Mutational analysis of a minibinder against a bacterial heat shock protein

The target is a heat shock protein from Gammaproteobacteria, or possibly one domain of it. Its site comprises a stretch of β-strand with neighbouring helices and loops.

Target sequence: MKEKSSVEVRLDKWLWAARFYKTRAMAREMIEGGKVHYNGQRSKPSKIVELNATLTLRQGNDERTVIVKAITEQRRPAQRSRRSV

Starting minibinder, 93 residues: EEEEEEELLERGERLAKRIQARLAERFKKVVYLEPAHIDRDKNGEPVVVMNILTEDEKGILYALFFTFGPEYLDEDEPTDEEIDEMLDKIFNQ

The predicted pose of the binder on its target:
């Protein structure tokens, strides 16, 4: 939590991990089929998910807006590190 | 190595549930997305990855993407106050 971890997550993997789609293959199909927009544009399954990105997910007649927030991508605001006293 | 990854998962899972509980005081809907999983960073080092979804009154979802590397194991777990401060910064109030 103190240090930023540099993990890059593909859009297809992220959508599956976040439970929007049951399989990663399904996530890829939806992205390639234009059912997923990244910051208002069609994207690719390989797109790396970025902080504050806006995802628009279309499933049938439903449309969901998801804003990506990260907690561990930044250093601690008030505490630089956990130092021994 | 496998013990380190298991501990990282356990602590990550515990933290995610605590964060979910704090978010439930701020939002009407909060969903913890299980299971947490181990991924690899660009150097091949293990990182636990988790997502928590919360929904505001307008129906907009916010996905909090958590990543914790092995360095987390060398630190004390945050207090509830520290979690609240983190959430305040993310949501700006």
């Amino acid at each position: 939590m103190k240090e930023k971890s540099s993990v890059e997550v593909r859009l297809d993997k992220w959508l599956w991990a976040a439970r929007f789609y049951k399989t990663r293959a399904m996530a890829r199909e939806m992205i390639e089929g234009g059912k997923v927009h990244y910051n208002g544009q069609r994207s690719k399954p390989s797109k790396i998910v970025e902080l504050n990105a806006t995802l628009t997910l279309r499933q049938g007649n439903d449309e969901r807006t998801v804003i990506v927030k990260a907690i561990t991508e930044q250093r601690r605001p008030a505490q630089r590190s956990r130092r021994s006293v | 190595e496998e013990e380190e990854e298991e501990e990282l998962l356990e602590r990550g899972e515990r933290l995610a549930k605590r964060i979910q509980a704090r978010l439930a005081e701020r939002f009407k809907k909060v969903v913890y997305l299980e299971p947490a999983h181990i991924d690899r960073d660009k150097n091949g080092e293990p990182v636990v990855v988790m997502n928590i979804l919360t929904e505001d009154e307008k129906g907009i979802l916010y996905a909090l993407f958590f990543t914790f590397g092995p360095e987390y194991l060398d630190e004390d777990e945050p207090t509830d106050e520290e979690i609240d401060e983190m959430l305040d910064k993310i949501f700006n109030q």

All structures, and all verdicts on whether binding improves, weakens or holds, come from computation rather than measurement. Residues belong to the binder unless assigned to the target.

1. V47M/E55Y/F65Y alters strands 3 and 4. V47 has no stable target contact, E55 forms a salt bridge with target R64, and F65 grazes target A70–E73. The result is a predicted loss. Y65 packs against target W14, A17 and I71, but Y55 only hydrogen-bonds to target R64. Losing the charge pair may outweigh the added packing.

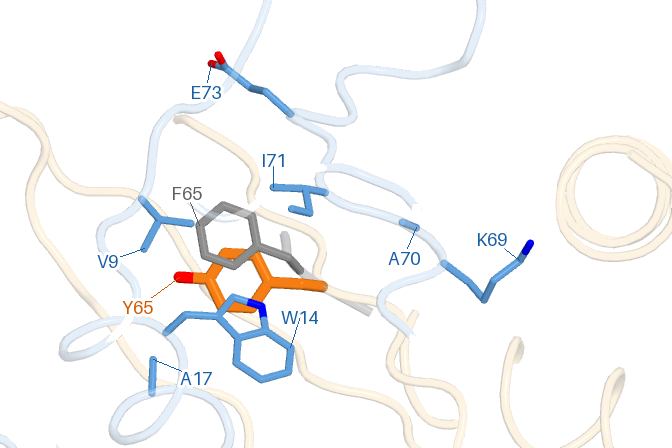
F65Y near target W14, A17 and I71, with the old side chain gray, the new one orange and target residues blue. These views use one predicted model apiece and draw its polar contacts as dashes; the discussion ignores those that don't recur across predictions.

2. E55L/L64V replaces the same salt-bridging glutamate and a strand 4 leucine without lasting contact. A loss is predicted. L55 no longer engages the target, and V64 only brushes target K69 and A70. The missing bridge is a plausible cause, though neither mutation is isolated.

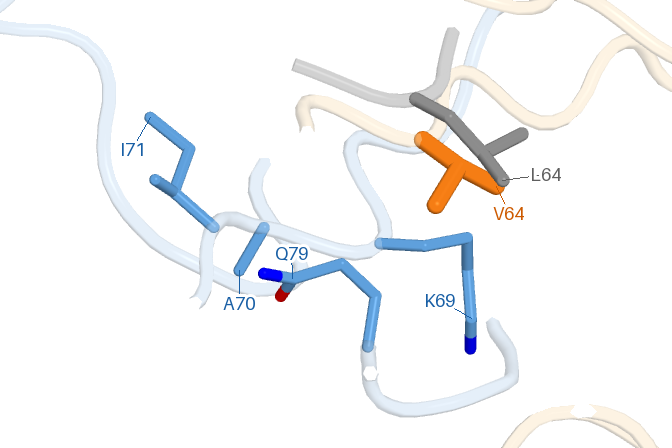
L64V beside target K69 and A70.

3. E77Q/E82R changes a noncontacting loop residue and a helix 3 residue that skims target Q79. Predicted binding is essentially unchanged. Neither new side chain holds a contact, suggesting that both positions are peripheral.

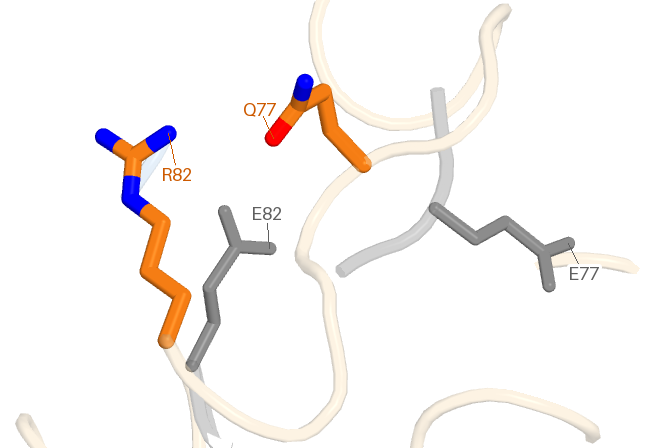
E77Q/E82R, with the old binder overlaid on the new pose and no target residue close enough to draw.

4. L33Y/F68H replaces a loop leucine lightly touching target A18 and R19, and a strand 4 phenylalanine with no settled partner. The prediction is neutral. Y33 makes no stable contact and H68 merely grazes target E73, so little appears to be exchanged.

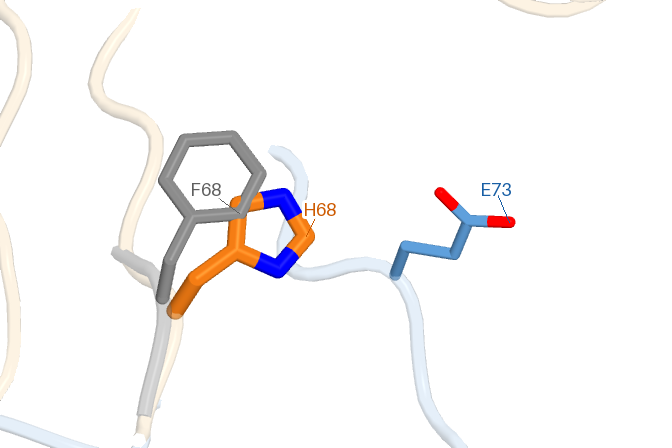
F68H near target E73, with the old binder overlaid on the new pose.

5. A63L/F65Y lies in strand 4, where A63 packs against target W14 and shares backbone hydrogen bonds with target I67 and K69, while F65 makes only glancing contact. Predicted binding holds level. L63 adds target V68, and Y65 meets target V9 and I71 and bonds to the target backbone. These extra contacts do not explain the flat result.

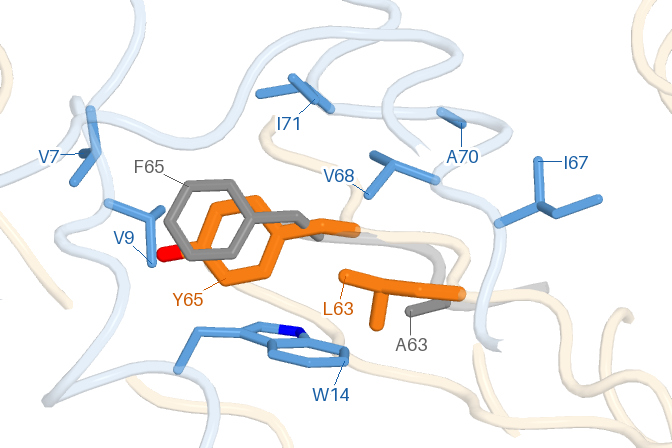
A63L/F65Y among target V9, W14, V68 and I71.

6. F65Y/T67A/K89E changes the loosely engaged F65, its strand neighbour T67, which hydrogen-bonds to target T72, and the noncontacting K89 in helix 3. Neither gain nor loss is predicted. Y65 packs against target V7, W14 and I71. A67 pairs with target T72 and Q74 through the backbone, which may make the threonine side chain dispensable.

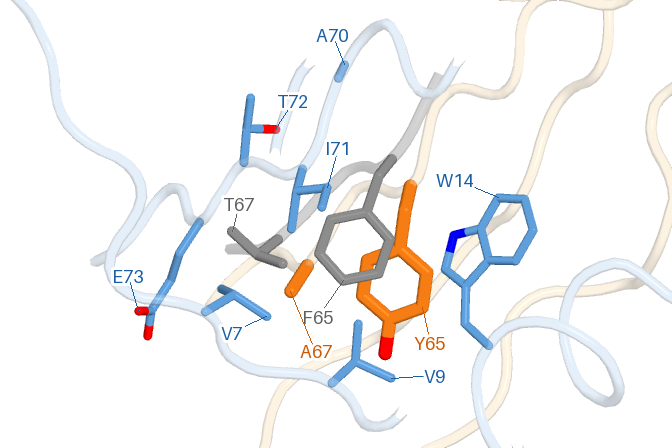
F65Y/T67A near target V7, W14, I71 and T72.

7. L15F/E71D alters helices 1 and 2 at positions lacking steady contact. The predicted effect is negligible. F15 reaches target M1, and D71 meets target R75 and R76. Such outlying contacts may contribute little.

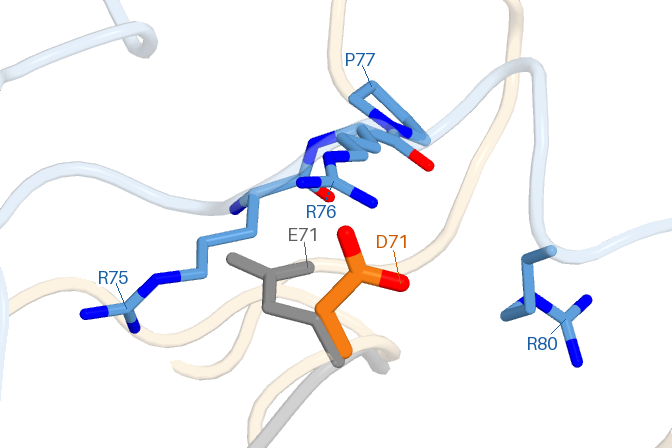
E71D near target R75 and R76, with the old binder overlaid on the new pose.

8. F65Y/I90V changes the lightly touching F65 and a helix 3 isoleucine resting on target K69. Binding is predicted to stay about the same. Y65 lies against target W14 and I71, and V90 against target K69 and A70, so the shorter side chain seems adequate.

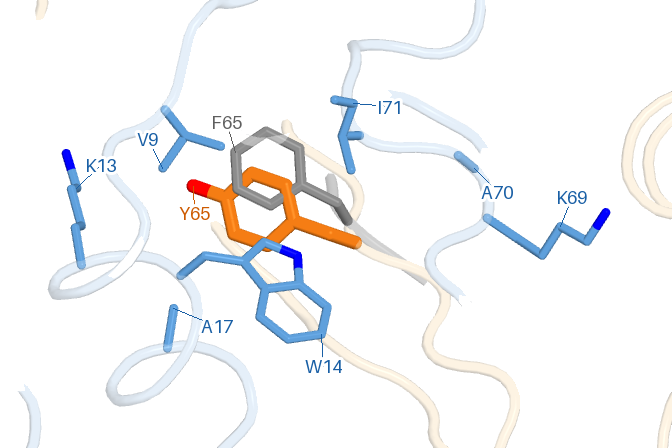
F65Y beside target W14, A70 and I71.

9. I19T/L61V replaces a noncontacting helix 1 residue and a strand 4 leucine packed against target F20, R64 and V66. No appreciable change is predicted. V61 loses target F20 but keeps the other packing and its backbone bonds to target T65 and I67, which probably suffice.

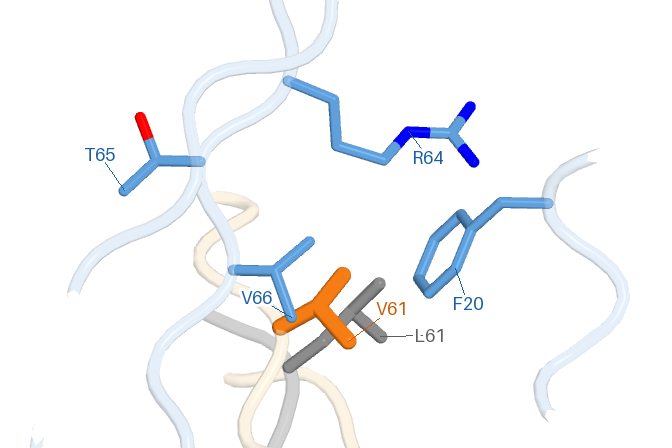
L61V near target F20, R64 and V66.

10. N51D/L64G changes N51 in strand 3, which brushes target A17 and A18, and L64, which lacks a stable partner. This brings a predicted loss. D51 holds no contact, and G64 only skims target K69 and A70. Glycine may destabilize the pairing strand, and aspartate may suit the nonpolar alanine patch poorly.

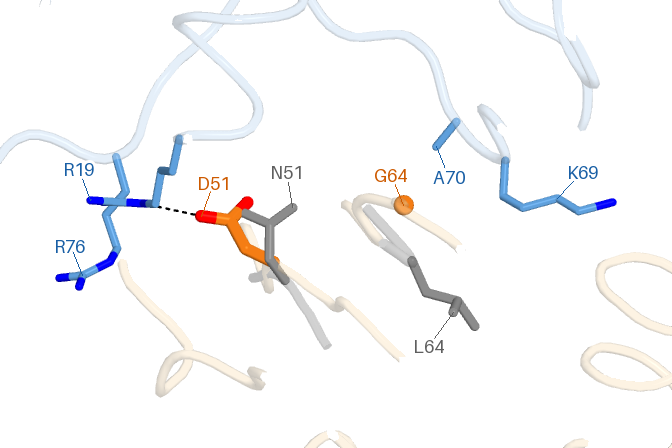
N51D/L64G with target R19, K69 and A70, the old binder overlaid on the new pose.

11. E34G/K89E, still made on the starting design, replaces a loop glutamate grazing target R19 and the noncontacting K89. A predicted gain makes this the best design so far, and both mutations are retained. The G34 backbone hydrogen-bonds to target R19, while E89 makes no stable contact. In the shifted pose, F66 and T67 engage target Q74. Glycine may let the loop approach more closely, although E34G is never tested alone.

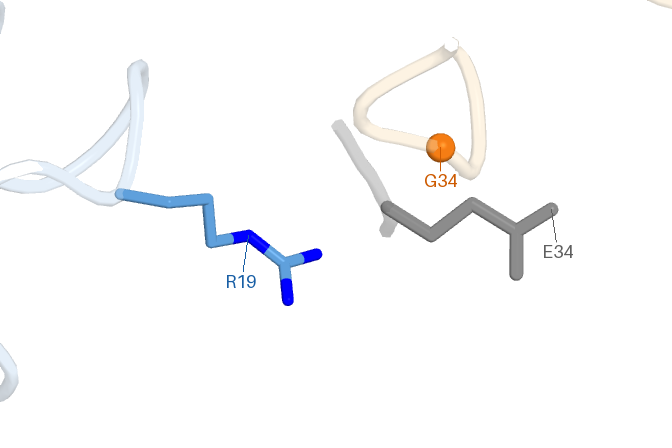
E34G beside target R19.

12. R40V/D41E/L61E alters two noncontacting strand 2 residues and the leucine lying against target F20, R64 and V66. Relative to the best design so far, it gives a predicted loss. E61 forms a salt bridge with target R64 as E55 loses its own, and no longer touches target F20. E41 sits near the like-charged target E73, so repulsion may contribute.

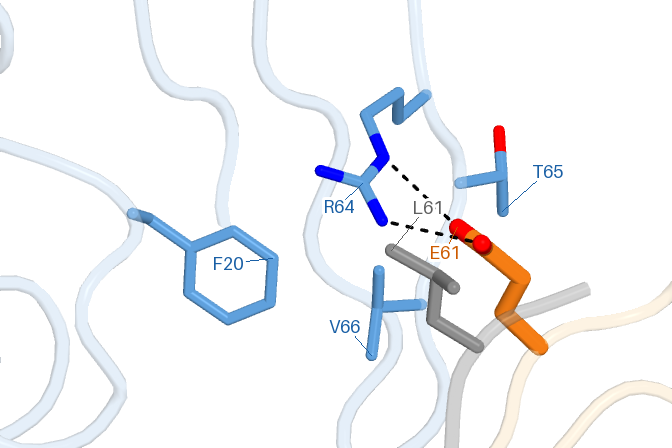
L61E near target F20, R64 and V66.

13. N51V/F65Y replaces N51, now without steady contact, and F65, now packed against target W14. Predicted binding remains comparable. V51 covers target A17 and A18, and Y65 contacts target V9, W14 and I71. Packing lost at F66 and M86 may offset these additions.

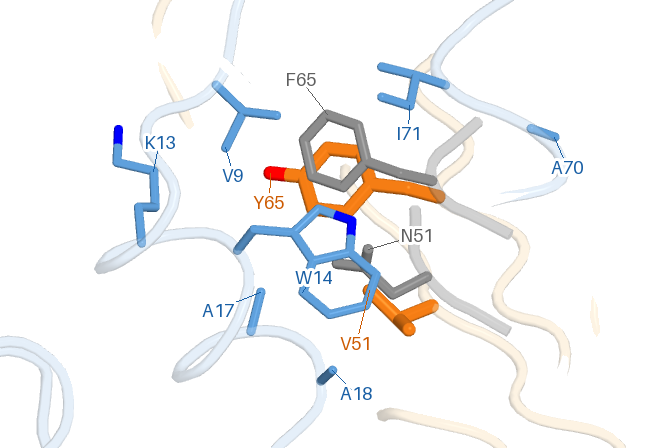
N51V/F65Y among target V9, W14, A17, A18 and I71.

14. G59A/F68M changes two strand 4 residues: G59 brushes target R64 and T65, and F68 rests on target Q74. The outcome is a predicted loss. Neither replacement keeps a stable contact, and F66 packing and the E55 salt bridge also disappear as the pose moves. The strand may be less well seated at both ends.

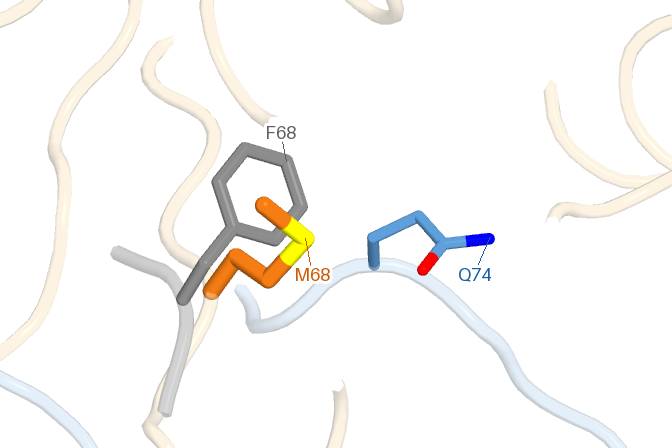
F68M near target Q74.

15. N51V/L61E/T67E changes the unengaged N51, the L61 packed against target F20, R64 and V66, and T67, which touches target E73 and pairs with the backbone of target Q74. A gain is predicted, and all three mutations join the best design so far. V51 packs against target W14, A17 and A18, and E61 takes over the bridge to target R64 from E55. E67 bridges to target K13 and adds a backbone bond to target T72, despite lying near the acidic target E73. Since N51V and L61E appear earlier without a gain, T67E or the combination may be responsible.

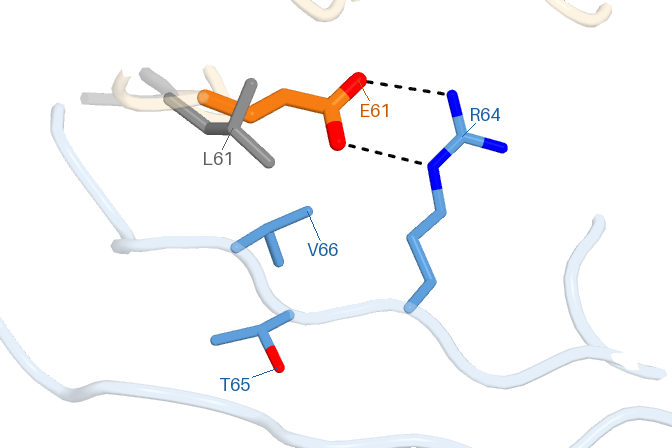
L61E near target R64 and V66, with the old binder overlaid on the new pose.

16. V31A/F65Y replaces a noncontacting strand 1 valine and F65, which now packs against target V9, W14, A17 and I71. The pair yields a predicted gain and is kept. A31 makes no stable contact, Y65 retains most of the phenylalanine's contacts, and L33 newly meets target F20. The smaller A31 may let that loop settle, but the contacts do not clearly explain the gain.

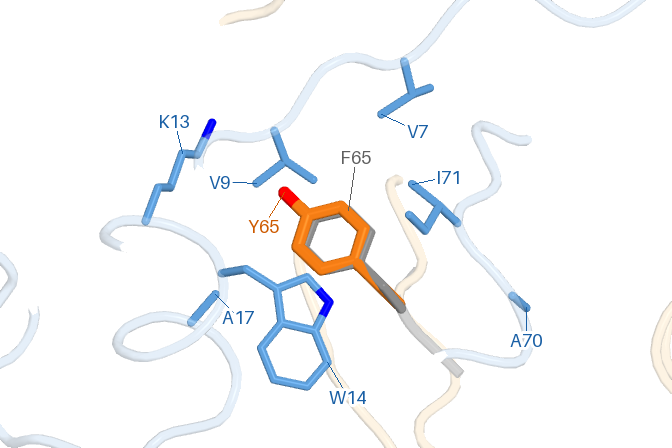
F65Y among target V9, W14, A17 and I71.

Design 16 is the best overall. It carries V31A/E34G/N51V/L61E/F65Y/T67E/K89E and shows a large predicted gain over the start, with a confidently modelled interface.

Final sequence: EEEEEEELLERGERLAKRIQARLAERFKKVAYLGPAHIDRDKNGEPVVVMVILTEDEKGIEYALYFEFGPEYLDEDEPTDEEIDEMLDEIFNQ

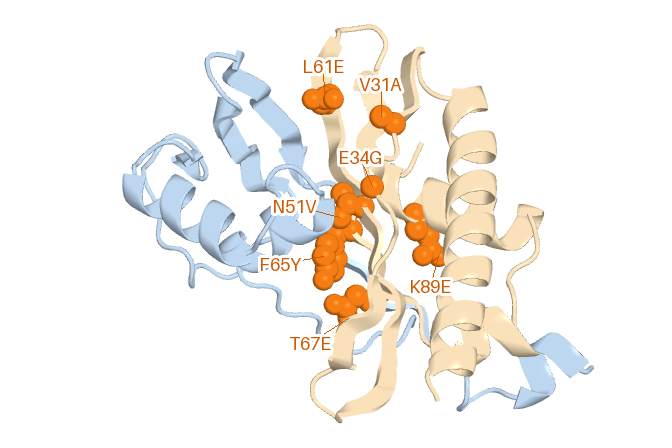
The final complex, with the target pale blue, the binder pale orange and side chains that differ from the start as orange spheres.

The predictions favor a binder whose strand 4 pairs along target I67–Q74, through backbone bonds from positions 61, 63, 65 and 67 and the adjoining G69. Beside this pairing, they favor small nonpolar residues at 51 and 63 and an aromatic residue at 65, together covering target V9, W14, A17, A18 and I71. Tyrosine at 65 accompanies a gain in only one combination, so any advantage over phenylalanine appears to depend on context. Leucines at 33 and 53 cover target F20, and a glycine-containing loop offers its backbone to target R19.

Around this core, the favored design places acidic residues opposite basic ones: E61 at target R64, D39 at target K13, and D41 and E45 at target R75. Changes to avoid, each inferred from combined mutations, are removing the acidic partner of target R64 without a replacement, shrinking L64, placing aspartate at 51 or glutamate at 41, and enlarging G59 while giving up the ring at 68.